# Reshaping a minibinder against NikR

The target is a bacterial protein containing the nickel-binding C-terminal domain of the transcription factor NikR.

Target sequence: MEKRLGFVGLIIEDREHNAANVNMLLSEFGDIILSRTGVPCPERNCSAITLVIDASTDQLGSLTGRLGRIAGVSVKSMLSKMQHA

Starting minibinder: SNSIDGGNYDKMELRRFLSGKGKLILWVKVTLLRKGRVIMVLEFNASKILKVARRGSNVYIYFKAGNTTRVKIEEEDAKRLYEVLLEALRIVNS

The predicted pose of the binder on its target:
Amino acid sequence: MEKRLGFVGLIIEDREHNAANVNMLLSEFGDIILSRTGVPCPERNCSAITLVIDASTDQLGSLTGRLGRIAGVSVKSMLSKMQHA
Amino acid sequence: SNSIDGGNYDKMELRRFLSGKGKLILWVKVTLLRKGRVIMVLEFNASKILKVARRGSNVYIYFKAGNTTRVKIEEEDAKRLYEVLLEALRIVNS
Repeated sequence: MEKRLGFVGLIIEDREHNAANVNMLLSEFGDIILSRTGVPCPERNCSAITLVIDASTDQLGSLTGRLGRIAGVSVKSMLSKMQHA
Repeated sequence: SNSIDGGNYDKMELRRFLSGKGKLILWVKVTLLRKGRVIMVLEFNASKILKVARRGSNVYIYFKAGNTTRVKIEEEDAKRLYEVLLEALRIVNS
């Protein structure tokens, strides 16, 4: 499948309990992740993570599907449109 | 392209992981602290970087996928980040 540039945004509630599971998943998908930005918000007991990715639709679906199974994790994603060359 | 503004950096480190395909992945991790508090963590996959450049307080990271990220931080921190990114590129390209 053709890879496309994209983004994944995460909000992680209750970071003390969920950060290890999220970090483990992100390590497993390291091949598709270009960069990661994390912004903690301890006052709200949450953090935000932004990923820049280069992935096929199947790879993205696998990542977002697994992230979405973690209670307290909200995920949104987007891939760039395919273009005729 | 994305722009990232930050303050002083306490920690810049190289982190090693194995990919799902068993390849070594080298990350450049930057932790931004203000008043003893982590305000942001940035991580860049060195194997995905084509090249880097610095102009004053700006570090430009050009990815092989064609996108560019700009990190704007205090100039001394920008110099350190640039040097760590160059070292990471030397390692992944050796």

Every structure and binding effect described here is computed rather than measured.

## Around target S35 and the binder's helix

Would the I4V/T69E variant hurt the binder's grip on the target? No, it is predicted to improve it greatly, and it becomes the parent sequence on which the next variant is built. Binder T69, in strand 6, has no steady target contact, whereas the longer glutamate hydrogen bonds to target S35. Loop position 4 makes no lasting contact either way, and binder I25 and W27 lose their packing against target G30 and L34, respectively. The new bond is a plausible source of the gain, but the two replacements arrive together, so neither can take sole credit.

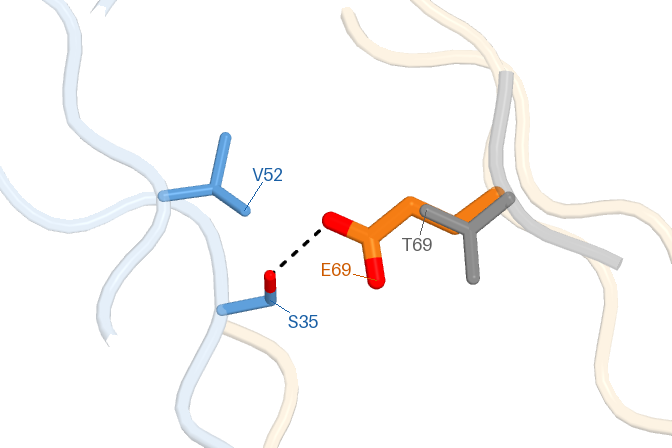
T69E beside target S35 and V52, with the old side chain in gray, the new one in orange and target residues in blue. The close-ups each come from a single predicted structure, whose polar contacts are dashed; the text follows the consensus of the predictions, so the two can differ.

Should we expect E69P to boost binding? No, expect a steep decline. The bond to target S35 disappears, and proline rests against target L5, which binder N67 no longer does. Proline also lacks a backbone NH and fits poorly in strands, so distortion may add to the cost. E69 stays.

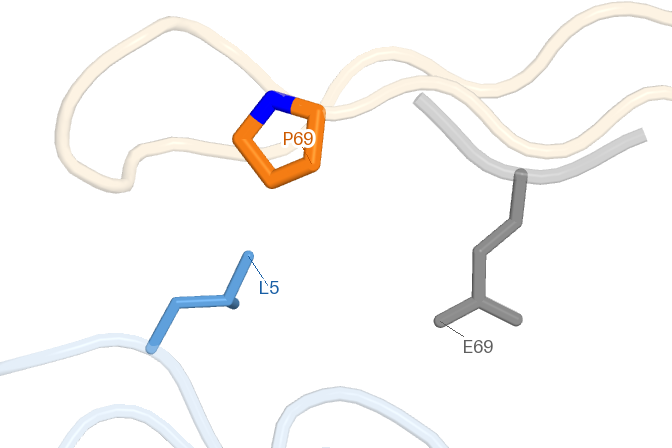
E69P near target L5, with the old binder laid onto the new pose.

Were the binder to carry V84L, how would it fare? Likely on par with the parent sequence, by prediction. Neither side chain at this helix position keeps contact with the target, and V84 is retained.

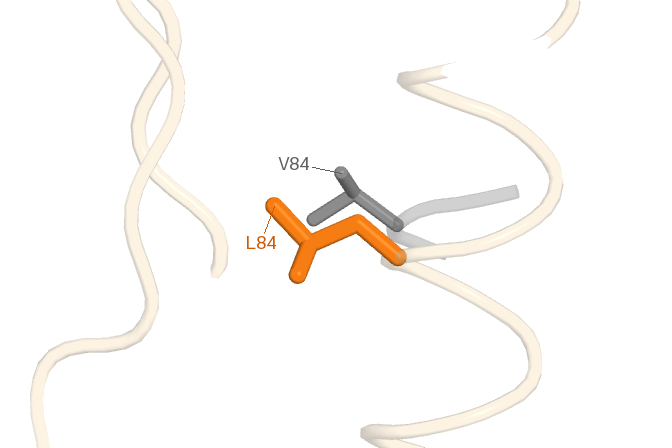
V84L, with no target residue close enough to draw.

## The strands facing target L34 to P40, and positions away from them

Would M40S/L42S weaken the grip? No, predicted binding holds steady. In binder strand 3, M40 lies against target T37 and V39, and L42 against T37. S40 only grazes this stretch, but S42 hydrogen bonds to T37, while binder F17 gains packing with target S27, and binder I25 and W27 with target G30. These gains may offset the lost nonpolar contact. Neither serine is kept.

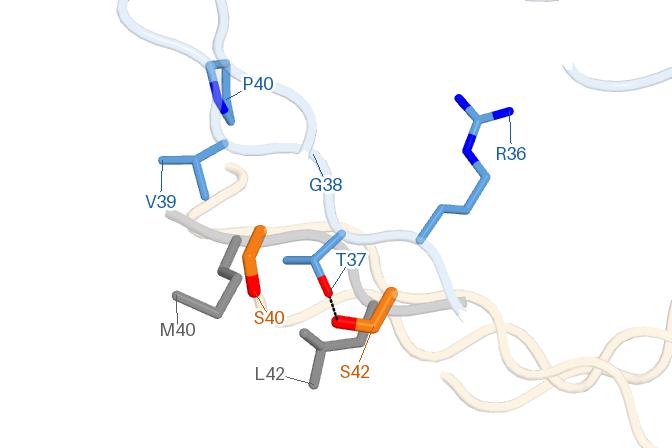
M40S/L42S opposite target R36 through P40.

Should we expect a boost from F63L? No, modelled binding falls sharply. Binder F63, in strand 5, sits against target L34, and so does the leucine, so the contact partner alone does not explain the drop. Perhaps the broad, flat ring fills this space better than a smaller, branched side chain. F63 stays.

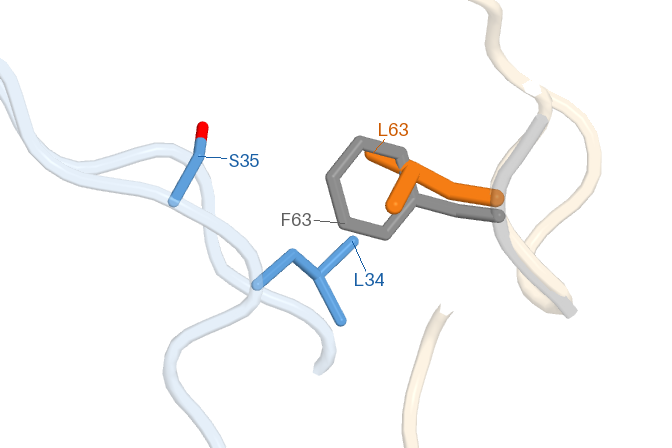
F63L next to target L34 and S35.

How would a binder carrying E74S compare with the parent sequence? It is predicted to bind better, and the replacement is carried forward. This binder loop position has no steady target contact as either glutamate or serine. A negative charge is removed, but the contacts do not explain the gain.

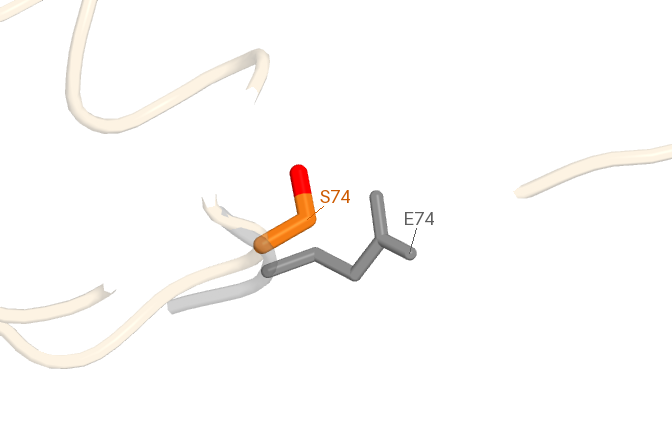
E74S, with no target residue within drawing range.

Would N8D/V38P hurt binding? Yes, it is predicted to weaken it, and both replacements are dropped. Binder V38, in strand 3, nestles against target P40, which the new proline only brushes. Binder loop position 8 has no stable contact before or after. Looser packing or a disturbed strand could be responsible, though the added charge at position 8 cannot be excluded.

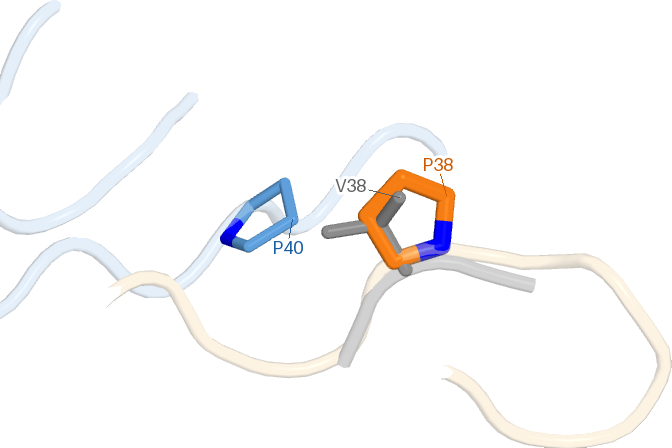
V38P opposite target P40.

Can we expect L85F to strengthen binding? Yes, a boost is predicted, and F85 joins the parent sequence. Neither residue at this helix position holds a target contact. Elsewhere, however, binder S19 gains a hydrogen bond to target D31, and binder K21 and I25 settle against that same aspartate. The larger side chain may act indirectly, adjusting how the fold presents these residues.

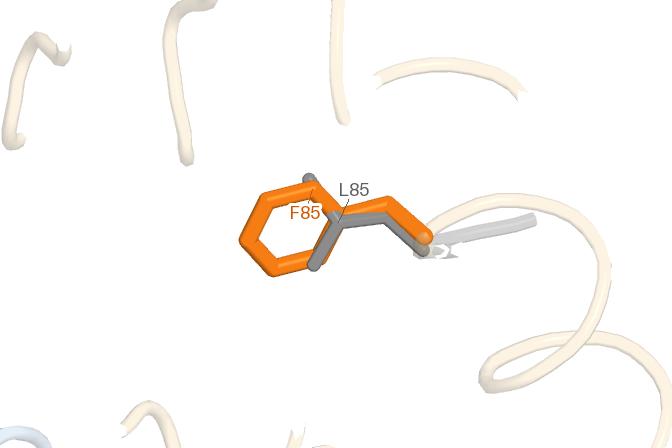
L85F, with no target residue near enough to show.

## Around target D31, L34 and T37

Were the binder to carry K21S, how would it do? About as well as the parent sequence, in the prediction. Binder K21 leans on target D31 from a loop, while serine hydrogen bonds to D31, including through backbone. Trading packing for polar contact appears to be an even exchange, and K21 remains.

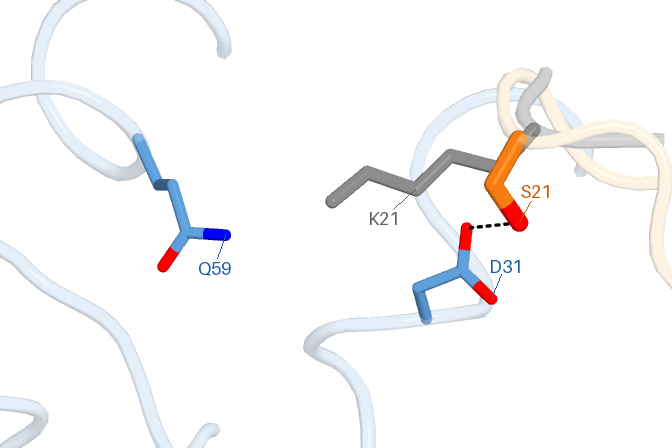
K21S with target D31 and Q59.

Would L42R loosen the binder's hold? No, binding is expected to stay level. Arginine preserves leucine's packing against target T37 and adds a hydrogen bond to it. A flexible nonpolar stem with a polar tip suits threonine, which offers both a methyl and a hydroxyl group. The extra bond brings no clear advantage, though, and L42 stays.

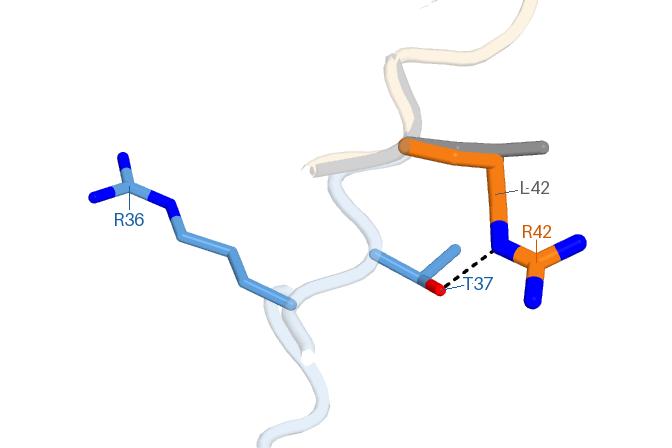
L42R beside target R36 and T37.

Should we look for a gain from I39R/K48Y? No, the predicted loss is large, and the pair is discarded. Binder position 39 only skims target G38 to P40 with either residue. In the loop at binder position 48, tyrosine keeps lysine's hydrogen bond to the target D31 backbone and its packing with target L34, adds packing with D31, and removes a positive charge near target K3.

That looks attractive locally, yet binder S19 loses its bond to target D31, and binder R37 its salt bridge to target E43. The new arginine might unsettle nearby R37, but this variant cannot separate the two replacements.

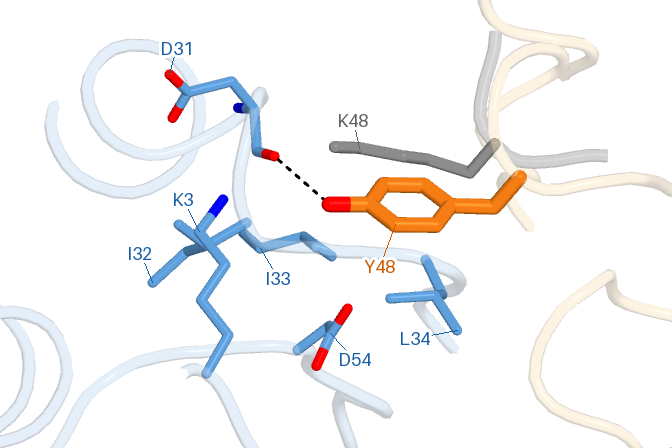
K48Y among target K3, D31, I32, I33, L34 and D54.

How would L18M/N67E fare against the parent sequence? Far worse, as modelled, so neither is kept. In binder strand 6, E67 retains asparagine's contact with target L5 and also reaches target V52. In strand 1, M18 loses leucine's faint touch on target S27, and binder S19 and I25 both let go of target D31. A charge against nonpolar side chains may be costly, as may a shift in strand 1.

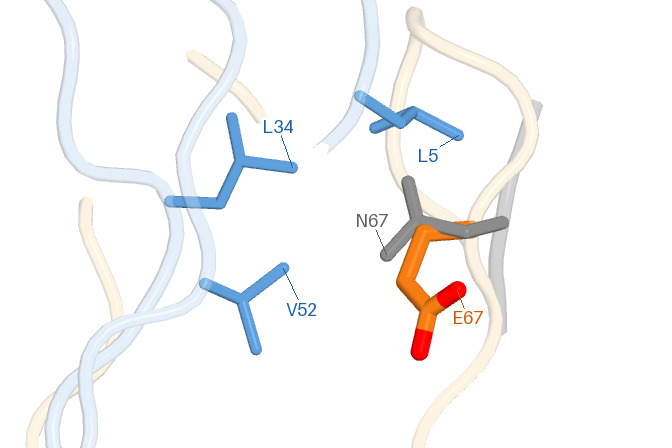
N67E near target L5, L34 and V52.

Would F63D hurt the grip? Yes, it is predicted to weaken it severely, and F63 is retained. Aspartate hardly reaches target L34, binder I25 loses contact with target D31, and the salt bridge from binder R37 to target E43 goes too. A short, charged side chain is a poor partner for leucine. Together with F63L, this suggests the position needs both size and nonpolar character.

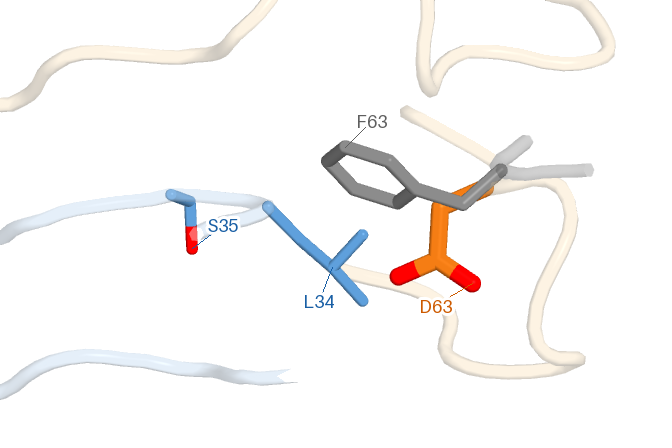
F63D next to target L34 and S35.

Should we expect L42W to improve binding? No, expect a large decline. Tryptophan still lies against target T37, but binder S19, K21 and I25 all lose their contacts with target D31, even as binder K48 gains a salt bridge to it. Since arginine is tolerated here, as is serine alongside M40S, the trouble may be rigid bulk that shifts how the binder sits. L42 remains.

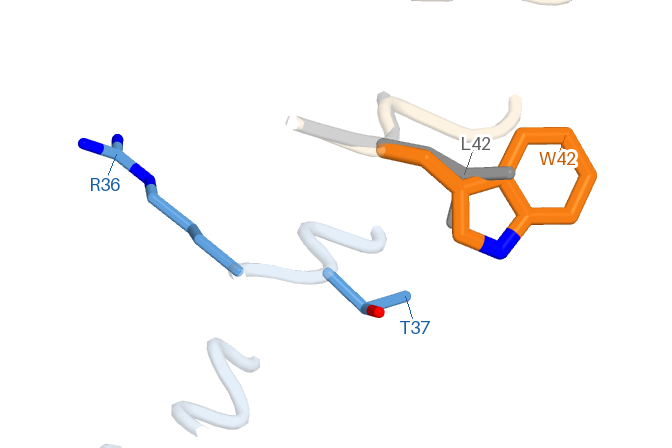
L42W beside target R36 and T37.

Were the binder to carry S19A, where would it stand? Level with the parent sequence in predicted binding. Alanine gives up the hydrogen bond to target D31 and only brushes target S27, E28 and G30. Binder K21 also leaves D31, but binder K23 moves against it and K48 forms a salt bridge with it. This aspartate seems to accept alternative partners. S19 stays.

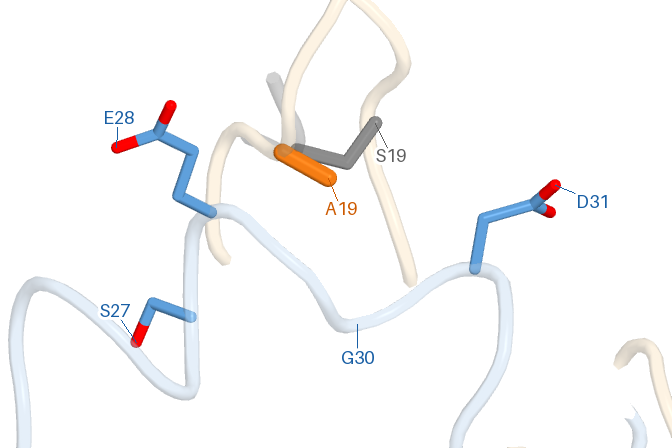
S19A with target S27, E28, G30 and D31.

Would L18E/F63Y cost the binder some grip? Yes, a great deal in the prediction, and the pair is not adopted. Binder Y63 still rests on target L34, while E18 lacks leucine's slight contact with target S27. Binder S19, K21 and I25 lose their contacts with target D31, although binder K48 gains packing and a salt bridge there and binder F17 meets target S27. Either the added hydroxyl or the new charge could be at fault, since neither is tested alone.

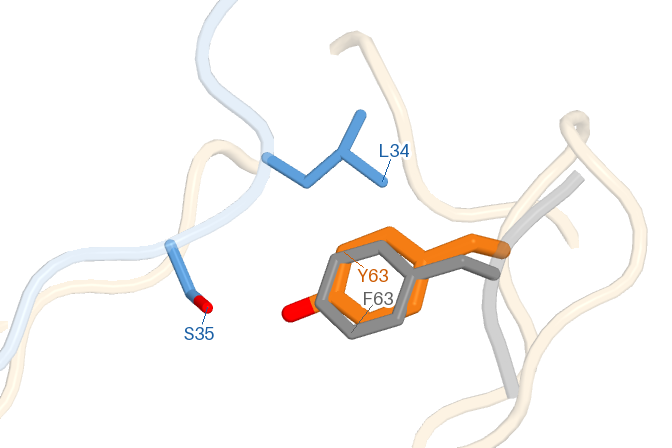
F63Y next to target L34 and S35.

## The interface as a whole

The best design carries I4V/T69E/E74S/L85F. It is predicted to bind far better than the starting minibinder, with a confidently modelled interface.

Final sequence: SNSVDGGNYDKMELRRFLSGKGKLILWVKVTLLRKGRVIMVLEFNASKILKVARRGSNVYIYFKAGNTERVKISEEDAKRLYEVFLEALRIVNS

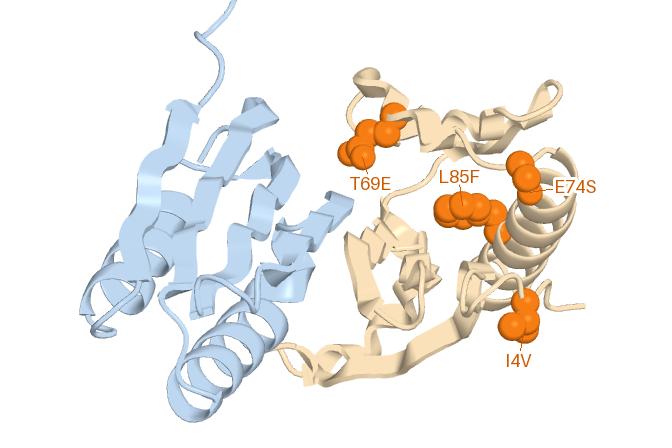
The final complex, with the target in pale blue, the binder in pale orange and side chains that differ from the start as orange spheres.

What, then, does this target want? The predictions favor a binder that pairs with its exposed strand, with binder V41, E43 and N45 making backbone hydrogen bonds to target G38, R36 and L34, respectively. Salt bridges join binder E43 to target R36 and binder R37 to target E43, although no variant replaces any of these residues.

Among the positions varied, the predictions favor phenylalanine at binder position 63 against target L34, and glutamate at 69 reaching target S35. Away from the interface, they favor serine at 74 and phenylalanine at 85. There is latitude at binder positions 19 and 21, near target D31, and at 42, where small or flexible side chains fit against target T37. They argue against tryptophan at 42, smaller side chains at 63, and proline in the contacting strands, clearly at 69 and possibly at 38.